# Antibody Fv replacements against a winged helix-turn-helix protein

The target was a winged helix-turn-helix domain-containing protein from Thermoplasmata.

Target sequence: MDVSRMFGESAGKVWNYLMERGPSSERKLRRKTKLEEREFFGAVGWLAREDKIAKERNIYMIGKTNLTWEIGSRAGKVWKALSIWGELSEDELSNLLDMERREVLSALGWLAREDKVEFVNNRWRLKEIIE

Starting Fv, numbered sequentially along each chain: VH: QVQLQESGPGLVKPSQTLSLTCSFSGFSLSDSGLYVGWIRQPSGKGLEWLAYISMRDRIYYNPSLKSRLTISKDTSKNQVSLKITSVTAADTAVYFCARVDFGVFDYWGQGTLVTVSS VL: DIQMTQSTSSLSASVGDRVTITCRASQRIRNLLAWYQQKPGKAVKLLIYYASDLQSGVPSRFSGSGSGTDYTLTISSLQQEDFATYFCQQISPFSSTFGQGTKLEIK

The predicted pose of the binder on its target:
Amino acid sequence: MDVSRMFGESAGKVWNYLMERGPSSERKLRRKTKLEEREFFGAVGWLAREDKIAKERNIYMIGKTNLTWEIGSRAGKVWKALSIWGELSEDELSNLLDMERREVLSALGWLAREDKVEFVNNRWRLKEIIE
Amino acid sequence: QVQLQESGPGLVKPSQTLSLTCSFSGFSLSDSGLYVGWIRQPSGKGLEWLAYISMRDRIYYNPSLKSRLTISKDTSKNQVSLKITSVTAADTAVYFCARVDFGVFDYWGQGTLVTVSS
Amino acid sequence: DIQMTQSTSSLSASVGDRVTITCRASQRIRNLLAWYQQKPGKAVKLLIYYASDLQSGVPSRFSGSGSGTDYTLTISSLQQEDFATYFCQQISPFSSTFGQGTKLEIK
Repeated sequence: MDVSRMFGESAGKVWNYLMERGPSSERKLRRKTKLEEREFFGAVGWLAREDKIAKERNIYMIGKTNLTWEIGSRAGKVWKALSIWGELSEDELSNLLDMERREVLSALGWLAREDKVEFVNNRWRLKEIIE
Repeated sequence: QVQLQESGPGLVKPSQTLSLTCSFSGFSLSDSGLYVGWIRQPSGKGLEWLAYISMRDRIYYNPSLKSRLTISKDTSKNQVSLKITSVTAADTAVYFCARVDFGVFDYWGQGTLVTVSS
Repeated sequence: DIQMTQSTSSLSASVGDRVTITCRASQRIRNLLAWYQQKPGKAVKLLIYYASDLQSGVPSRFSGSGSGTDYTLTISSLQQEDFATYFCQQISPFSSTFGQGTKLEIK
């Protein structure tokens, strides 16, 4: 599955809704964009990596991100886990890193925006580095 | 800076419950991806992993002992506890707690000897 | 489960010797292996993780190598304080398997 299509397209939907309707709750965003959990939290991580989304409590808004520490540091740990074990499911990442699934998904969205991960047969792995 | 120390009863009678406490400092379980685990070593024998626990109560037990093991934590005290029920002489060992980071036991306590004897 | 075998249970060497300790996995483990040092009455020390990465504070005379199923711990110039038992561990996200240990005795 093409991760850029999955998360990049979902990120566009979240972005467009926030541009048009302003700050919105997670529940409203998911309902109005019709995004499932993976798509939504991946989109949040993707937009955070682009410095395009902020969150206060449960309200998302357009703006310079305040999520770099939260999502970016988790992305680093997901990257390290994948570098050590090769490929892992979302549940394996959640258990190994002691993270909720939504936290894993946003970290993966961040890494996907950096073009560092791929998703095959419900498992995540790092893209090979071509020198 | 990272330190762990085990405390336990020293001597336990057969069929009783063995209780152990690991007190640690220099890190918090709230740091992402960390577990605290228990390992034991009977005299002159190898190491046997027992259990780990995370901040969010993700728990893994050695399957051969699972029915007798209970691991728990008190995050406000930086403590992890292990109970082993229905002990026998085979449970006589040095018991270690250790920090687990990405599957690696990177810091260990000094161990505490527990003897199961009539 | 992956079994870790340390075929040598005891090894004697002199101060200054180059010493190697071996560990074999029952199947390929992608360098997911650690080495530990155990001295009586002391906390176990991590020496090497991911087959070849040196833990902070461990002397540079310790090194790890190997791939596939066969791994080694090397002490380039044995010191008096290196008398200990050495264990390998297969690194796994949800369980752990240790080798039986190799006791290093200094002549």

All structures and binding effects described here were computed, not measured.

## Heavy-chain Arg56His with light-chain Arg30Gly/Phe94Val

The variant combining heavy-chain Arg56His with light-chain Arg30Gly/Phe94Val was predicted to bind far less tightly than the starting Fv, which remained the working design. Heavy-chain Arg56 had formed a salt bridge with target Glu103 and contacted target Asp98. Light-chain Arg30 had hydrogen-bonded to the target backbone at Ile84 and Trp85, while light-chain Phe94 lay against target Glu92 and Asn95. The variant could not be placed reliably on the target, and this step did not separate the replacements' effects.

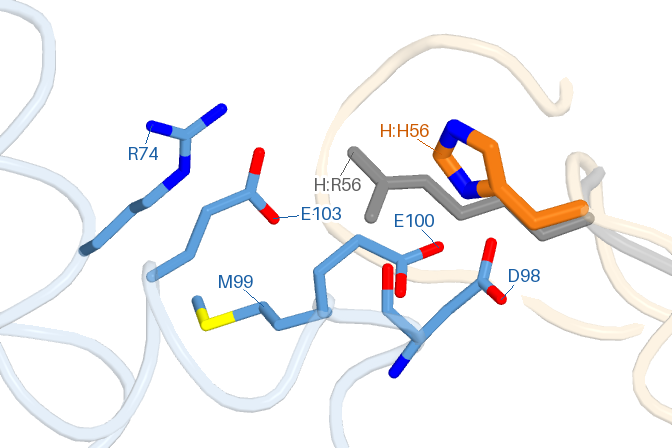
Heavy-chain Arg56His, with the old side chain in gray, the new one in orange, and target residues including Arg74, Asp98 and Glu103 in blue. These views use one predicted model apiece and draw its polar contacts as dashes; only those that persist from model to model count as bonds in the text.

## Heavy-chain Ser32Val

The heavy-chain Ser32Val variant was expected to bind about as well as the working design and was not adopted. Valine preserved the packing against target Lys77 but lost serine's hydrogen bond to the target Leu97 backbone, suggesting that this bond was dispensable.

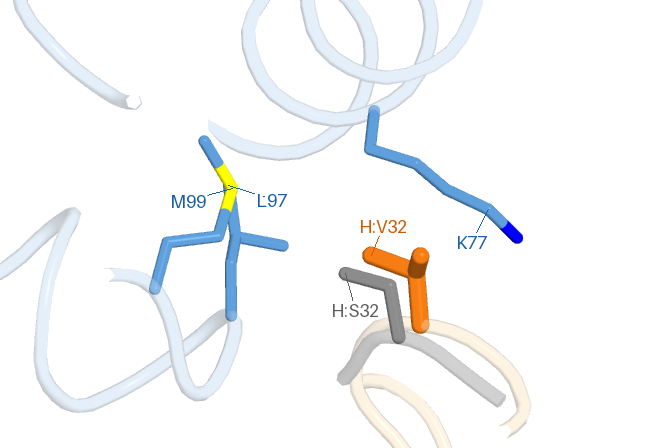
Heavy-chain Ser32Val beside target Lys77, Leu97 and Met99.

## Light-chain Arg30Gly

With light-chain Arg30Gly alone, the modelled Fv bound less tightly, and arginine was retained. Glycine made no stable contact in place of the hydrogen bonds from CDR-L1 to the target backbone at Ile84 and Trp85. Light-chain Leu32 also lost target Ile84, and light-chain Phe94 lost target Glu92. A long hydrogen-bond donor probably helped hold the light chain against this helix end.

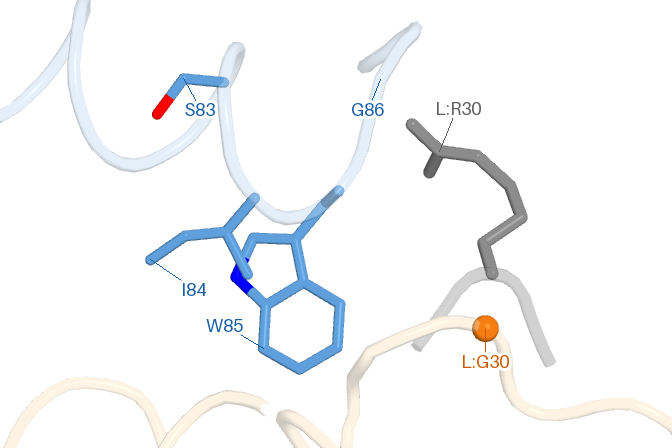
Light-chain Arg30Gly near target Ile84, Trp85 and Gly86.

## Heavy-chain Tyr60His/Phe102Pro/Gly103His

As a result of heavy-chain Tyr60His/Phe102Pro/Gly103His, predicted affinity fell sharply, and the set was discarded. Heavy-chain Tyr60 and Gly103 had only grazed the target, whereas Phe102 in CDR-H3 had nestled among target Lys77, Lys80, Ala81, Ile84, Trp85 and Leu97. Losing that ring was a plausible cause, although it was not isolated and no dependable complex emerged.

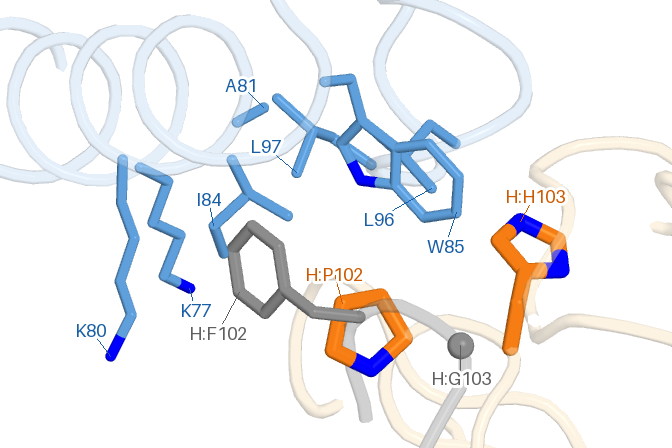
Heavy-chain Phe102Pro/Gly103His with target residues including Ala81, Ile84, Trp85 and Leu96.

## Heavy-chain Phe102Val

The heavy-chain Phe102Val variant was computed to bind less tightly than the working design and was rejected. Valine contacted target Ala81, Trp85 and Leu96 but no longer reached target Lys77, Lys80, Ile84 or Leu97. Heavy-chain Met55 and Arg58 also lost contacts. Hydrophobicity alone seemed insufficient: the site appeared to favor a larger side chain spanning the target's helices.

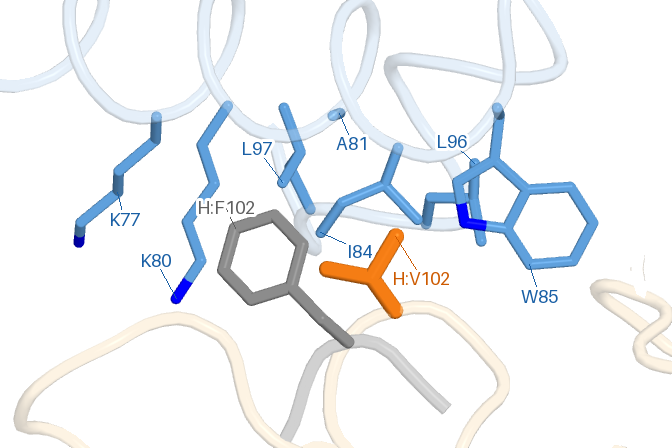
Heavy-chain Phe102Val among target Lys77, Lys80, Ala81, Ile84, Trp85, Leu96 and Leu97.

## Light-chain Ser92Glu

The light-chain Ser92Glu variant was expected to roughly match the working design in affinity and was not kept. Both residues merely brushed target Trp85, so the added charge in CDR-L3 found no partner. Light-chain Ile91 lost its packing against that tryptophan without evident cost.

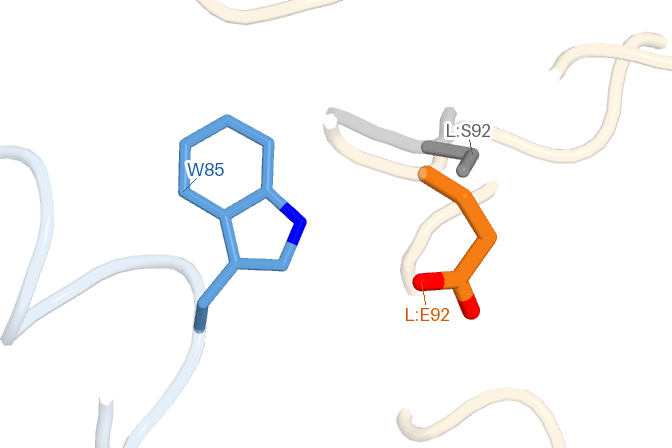
Light-chain Ser92Glu beside target Trp85.

## Heavy-chain Arg58Asn

With heavy-chain Arg58Asn, the Fv was predicted to bind less tightly, so arginine stayed. From CDR-H2, it had formed a salt bridge with target Asp98 and hydrogen bonds to target Ser94, Asn95 and the Met99 backbone. Asparagine offered only a hydrogen bond to target Asp98, presumably because it lacked both reach and positive charge.

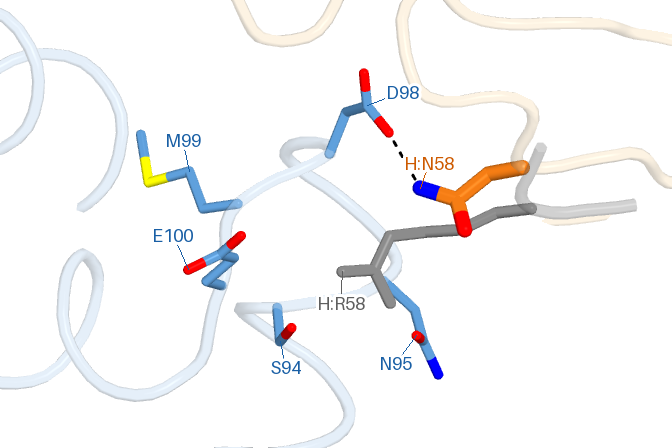
Heavy-chain Arg58Asn near target Ser94, Asn95, Asp98 and Met99.

## Light-chain Pro93Val

After light-chain Pro93Val, computed affinity held roughly steady, and the working design was unchanged. Valine kept proline's contact with target Trp85 and added target Asn95 and Leu96. Heavy-chain Phe102 gained target Leu96, but both it and light-chain Leu32 lost target Ile84, so gains and losses may have cancelled.

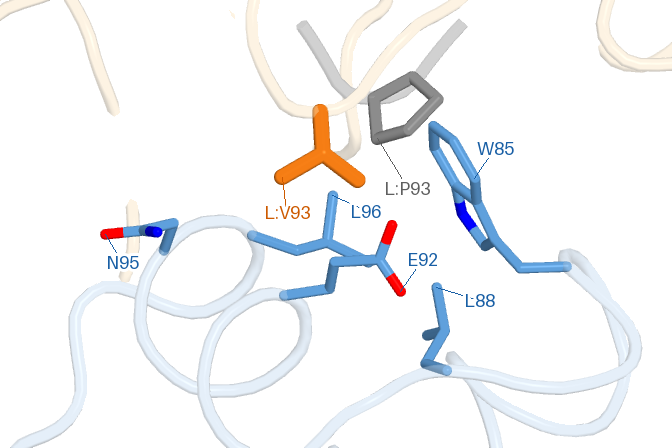
Light-chain Pro93Val with target Trp85, Asn95 and Leu96.

## Heavy-chain Gly103Met

The heavy-chain Gly103Met variant was predicted to bind more tightly and became the working design. Glycine had scarcely reached target Trp85, whereas methionine packed against both Trp85 and Leu96 of the target. Light-chain Phe94 also exchanged target Glu92 for Leu96. The flexible, nonpolar side chain probably covered hydrophobic surface that glycine had left open.

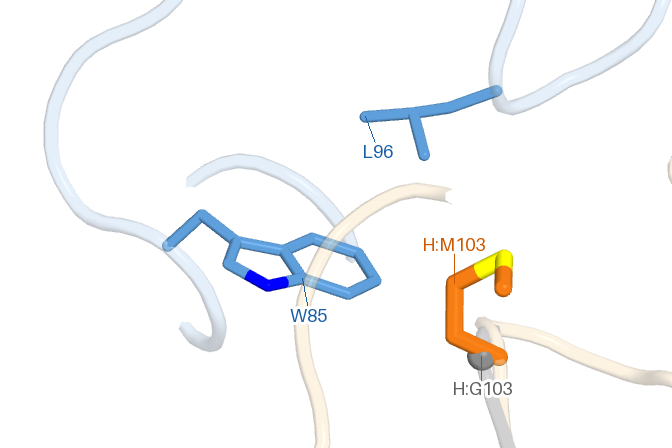
Heavy-chain Gly103Met beside target Trp85 and Leu96.

## Heavy-chain Ser54Arg/Tyr60Gly/Phe102Gln

The heavy-chain Ser54Arg/Tyr60Gly/Phe102Gln variant was expected to bind far less tightly than the working design and was dropped. Heavy-chain Ser54 had hydrogen-bonded to target Asp98, and heavy-chain Tyr60 by now did so to target Asn95. The step removed both hydroxyls and exchanged the central CDR-H3 ring for a polar amide. Any of these could have mattered, and the binding geometry was too uncertain to interpret.

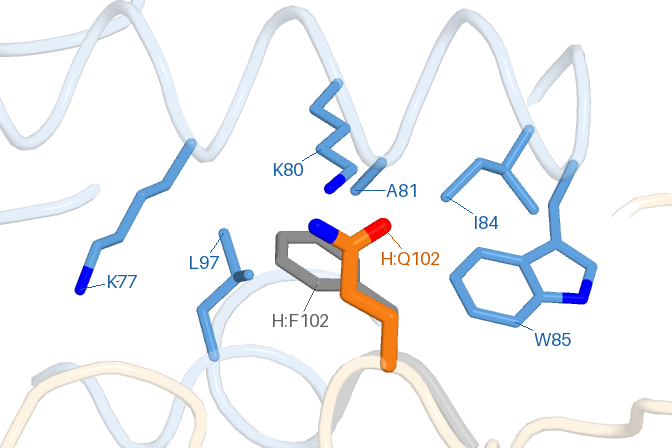
Heavy-chain Phe102Gln, overlaid on the earlier design's pose, near target Ala81, Ile84, Trp85 and Leu97.

## Heavy-chain Met55Gly

With heavy-chain Met55Gly, the modelled Fv bound more tightly, and the replacement was carried forward. Both residues hydrogen-bonded to target Asp98 through their backbone. Heavy-chain Ser32 lost its packing against target Lys77, and heavy-chain Gly33 lost its backbone bond with target Leu97. The contacts did not explain the gain, although glycine might have eased strain in CDR-H2.

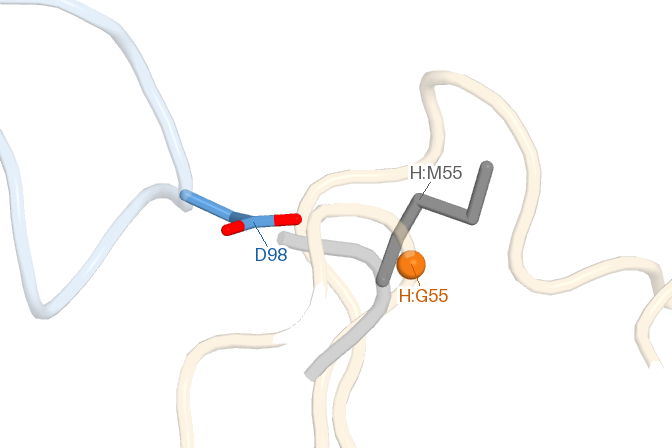
Heavy-chain Met55Gly beside target Asp98.

## Heavy-chain Arg56Ser/Arg58Lys/Phe102Leu

As a result of heavy-chain Arg56Ser/Arg58Lys/Phe102Leu, predicted affinity decreased, and the working design stood. Serine hydrogen-bonded to target Asp98 but gave up the salt bridge to target Glu103. Lysine kept the salt bridge to target Asp98 without arginine's hydrogen bonds. Leucine rested only against target Leu96, in place of the ring's broad contact. Each position lost interactions, so none could be singled out.

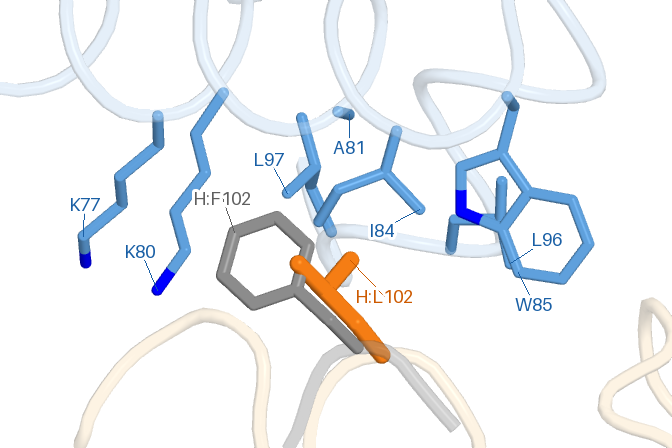
Heavy-chain Phe102Leu with target residues including Ala81, Trp85, Leu96 and Leu97.

## Heavy-chain Ser32Pro

The heavy-chain Ser32Pro variant was computed to bind less tightly than the working design and was set aside. Serine's backbone hydrogen bond to target Lys77 gave way to glancing contact with target Lys77 and Leu97. Heavy-chain Gly33 regained its bond with target Leu97, while heavy-chain Arg56 lost one to the target Asp98 backbone. Since valine had been tolerated earlier, proline's constraint on the CDR-H1 backbone was a possible cause.

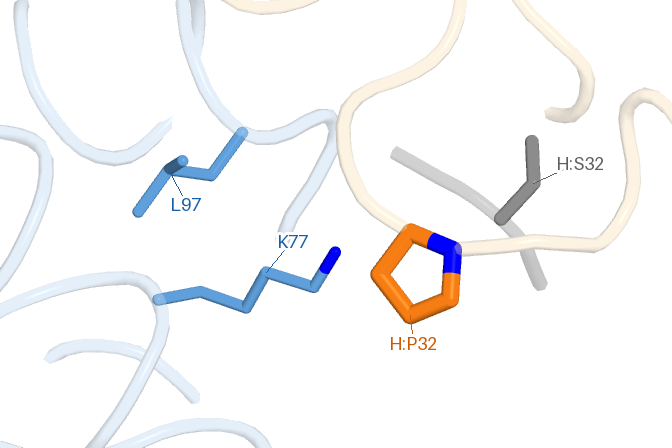
Heavy-chain Ser32Pro near target Lys77 and Leu97.

## Heavy-chain Tyr60Phe with light-chain Ile91Leu/Pro93Leu

The variant combining heavy-chain Tyr60Phe with light-chain Ile91Leu/Pro93Leu was expected to bind more tightly and became the working design. Heavy-chain Phe60 stayed against target Asn95 without tyrosine's hydrogen bond. Light-chain Leu91 gained a backbone hydrogen bond to target Trp85, and light-chain Leu93 added target Glu92 to proline's contacts with target Trp85 and Leu96. Elsewhere, heavy-chain Phe102 lost target Ile84, and heavy-chain Ser32 lost its bond to target Lys77. A closer CDR-L3 fit may have outweighed these losses, but no replacement was tested alone.

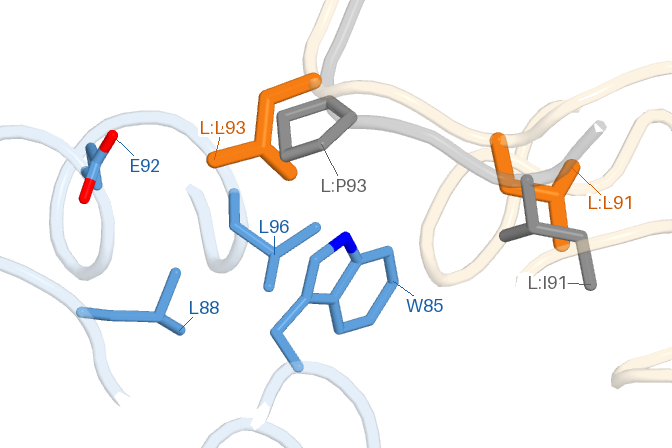
Light-chain Ile91Leu/Pro93Leu with target Trp85, Leu88, Glu92 and Leu96.

## Heavy-chain Ser32Asp/Met103Ile with light-chain Tyr50Ile

With heavy-chain Ser32Asp/Met103Ile and light-chain Tyr50Ile, the Fv was predicted to bind less tightly, and the set was not adopted. Heavy-chain Asp32 and Arg56 gained salt bridges to target Arg74 and Glu100, respectively. Heavy-chain Ile103 still met target Trp85 and Leu96, and light-chain Ile50 still met target Ile84. Apart from a lost bond between heavy-chain Arg58 and the target Ser94 backbone, the contacts offered little explanation.

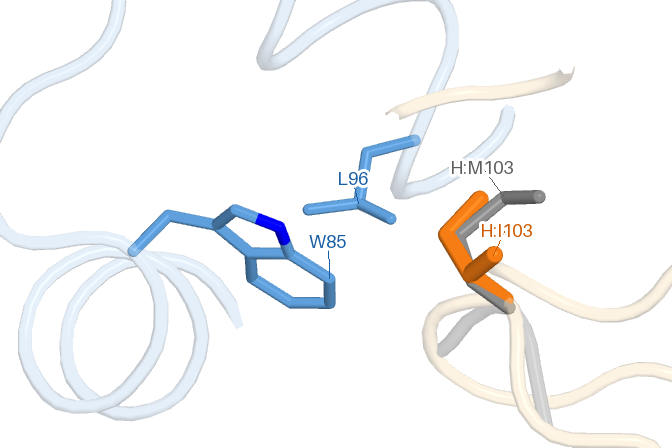
Heavy-chain Met103Ile beside target Trp85 and Leu96.

## Heavy-chain Met55Gly/Tyr60Phe/Gly103Met with light-chain Ile91Leu/Pro93Leu

The best design overall carried these accumulated replacements and was predicted to bind far more tightly than the starting Fv, with a confidently modelled interface.

Final sequence: VH: QVQLQESGPGLVKPSQTLSLTCSFSGFSLSDSGLYVGWIRQPSGKGLEWLAYISGRDRIFYNPSLKSRLTISKDTSKNQVSLKITSVTAADTAVYFCARVDFMVFDYWGQGTLVTVSS VL: DIQMTQSTSSLSASVGDRVTITCRASQRIRNLLAWYQQKPGKAVKLLIYYASDLQSGVPSRFSGSGSGTDYTLTISSLQQEDFATYFCQQLSLFSSTFGQGTKLEIK

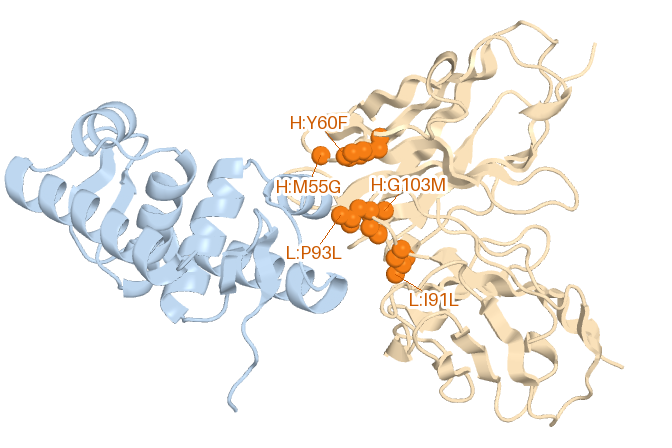
The final complex, with the target in pale blue, the Fv in pale orange and side chains that differ from the start as orange spheres.

The predictions favored nonpolar coverage of target Trp85 and Leu96. This came from a large aromatic ring at heavy-chain 102 and methionine at heavy-chain 103, supported by light-chain Leu32, Leu93 and Phe94. A long donor at light-chain 30 held the target backbone at Trp85.

Around target Ser94, Asn95 and Asp98, the predictions favored hydrogen bonds and positive charge, most clearly arginine at heavy-chain 58. Heavy-chain Ser54 and Arg56 shared this network, though neither was varied alone, and glycine was preferred to methionine between them. The changes to avoid were shrinking heavy-chain Phe102, shortening heavy-chain Arg58 or light-chain Arg30, and placing proline at heavy-chain 32.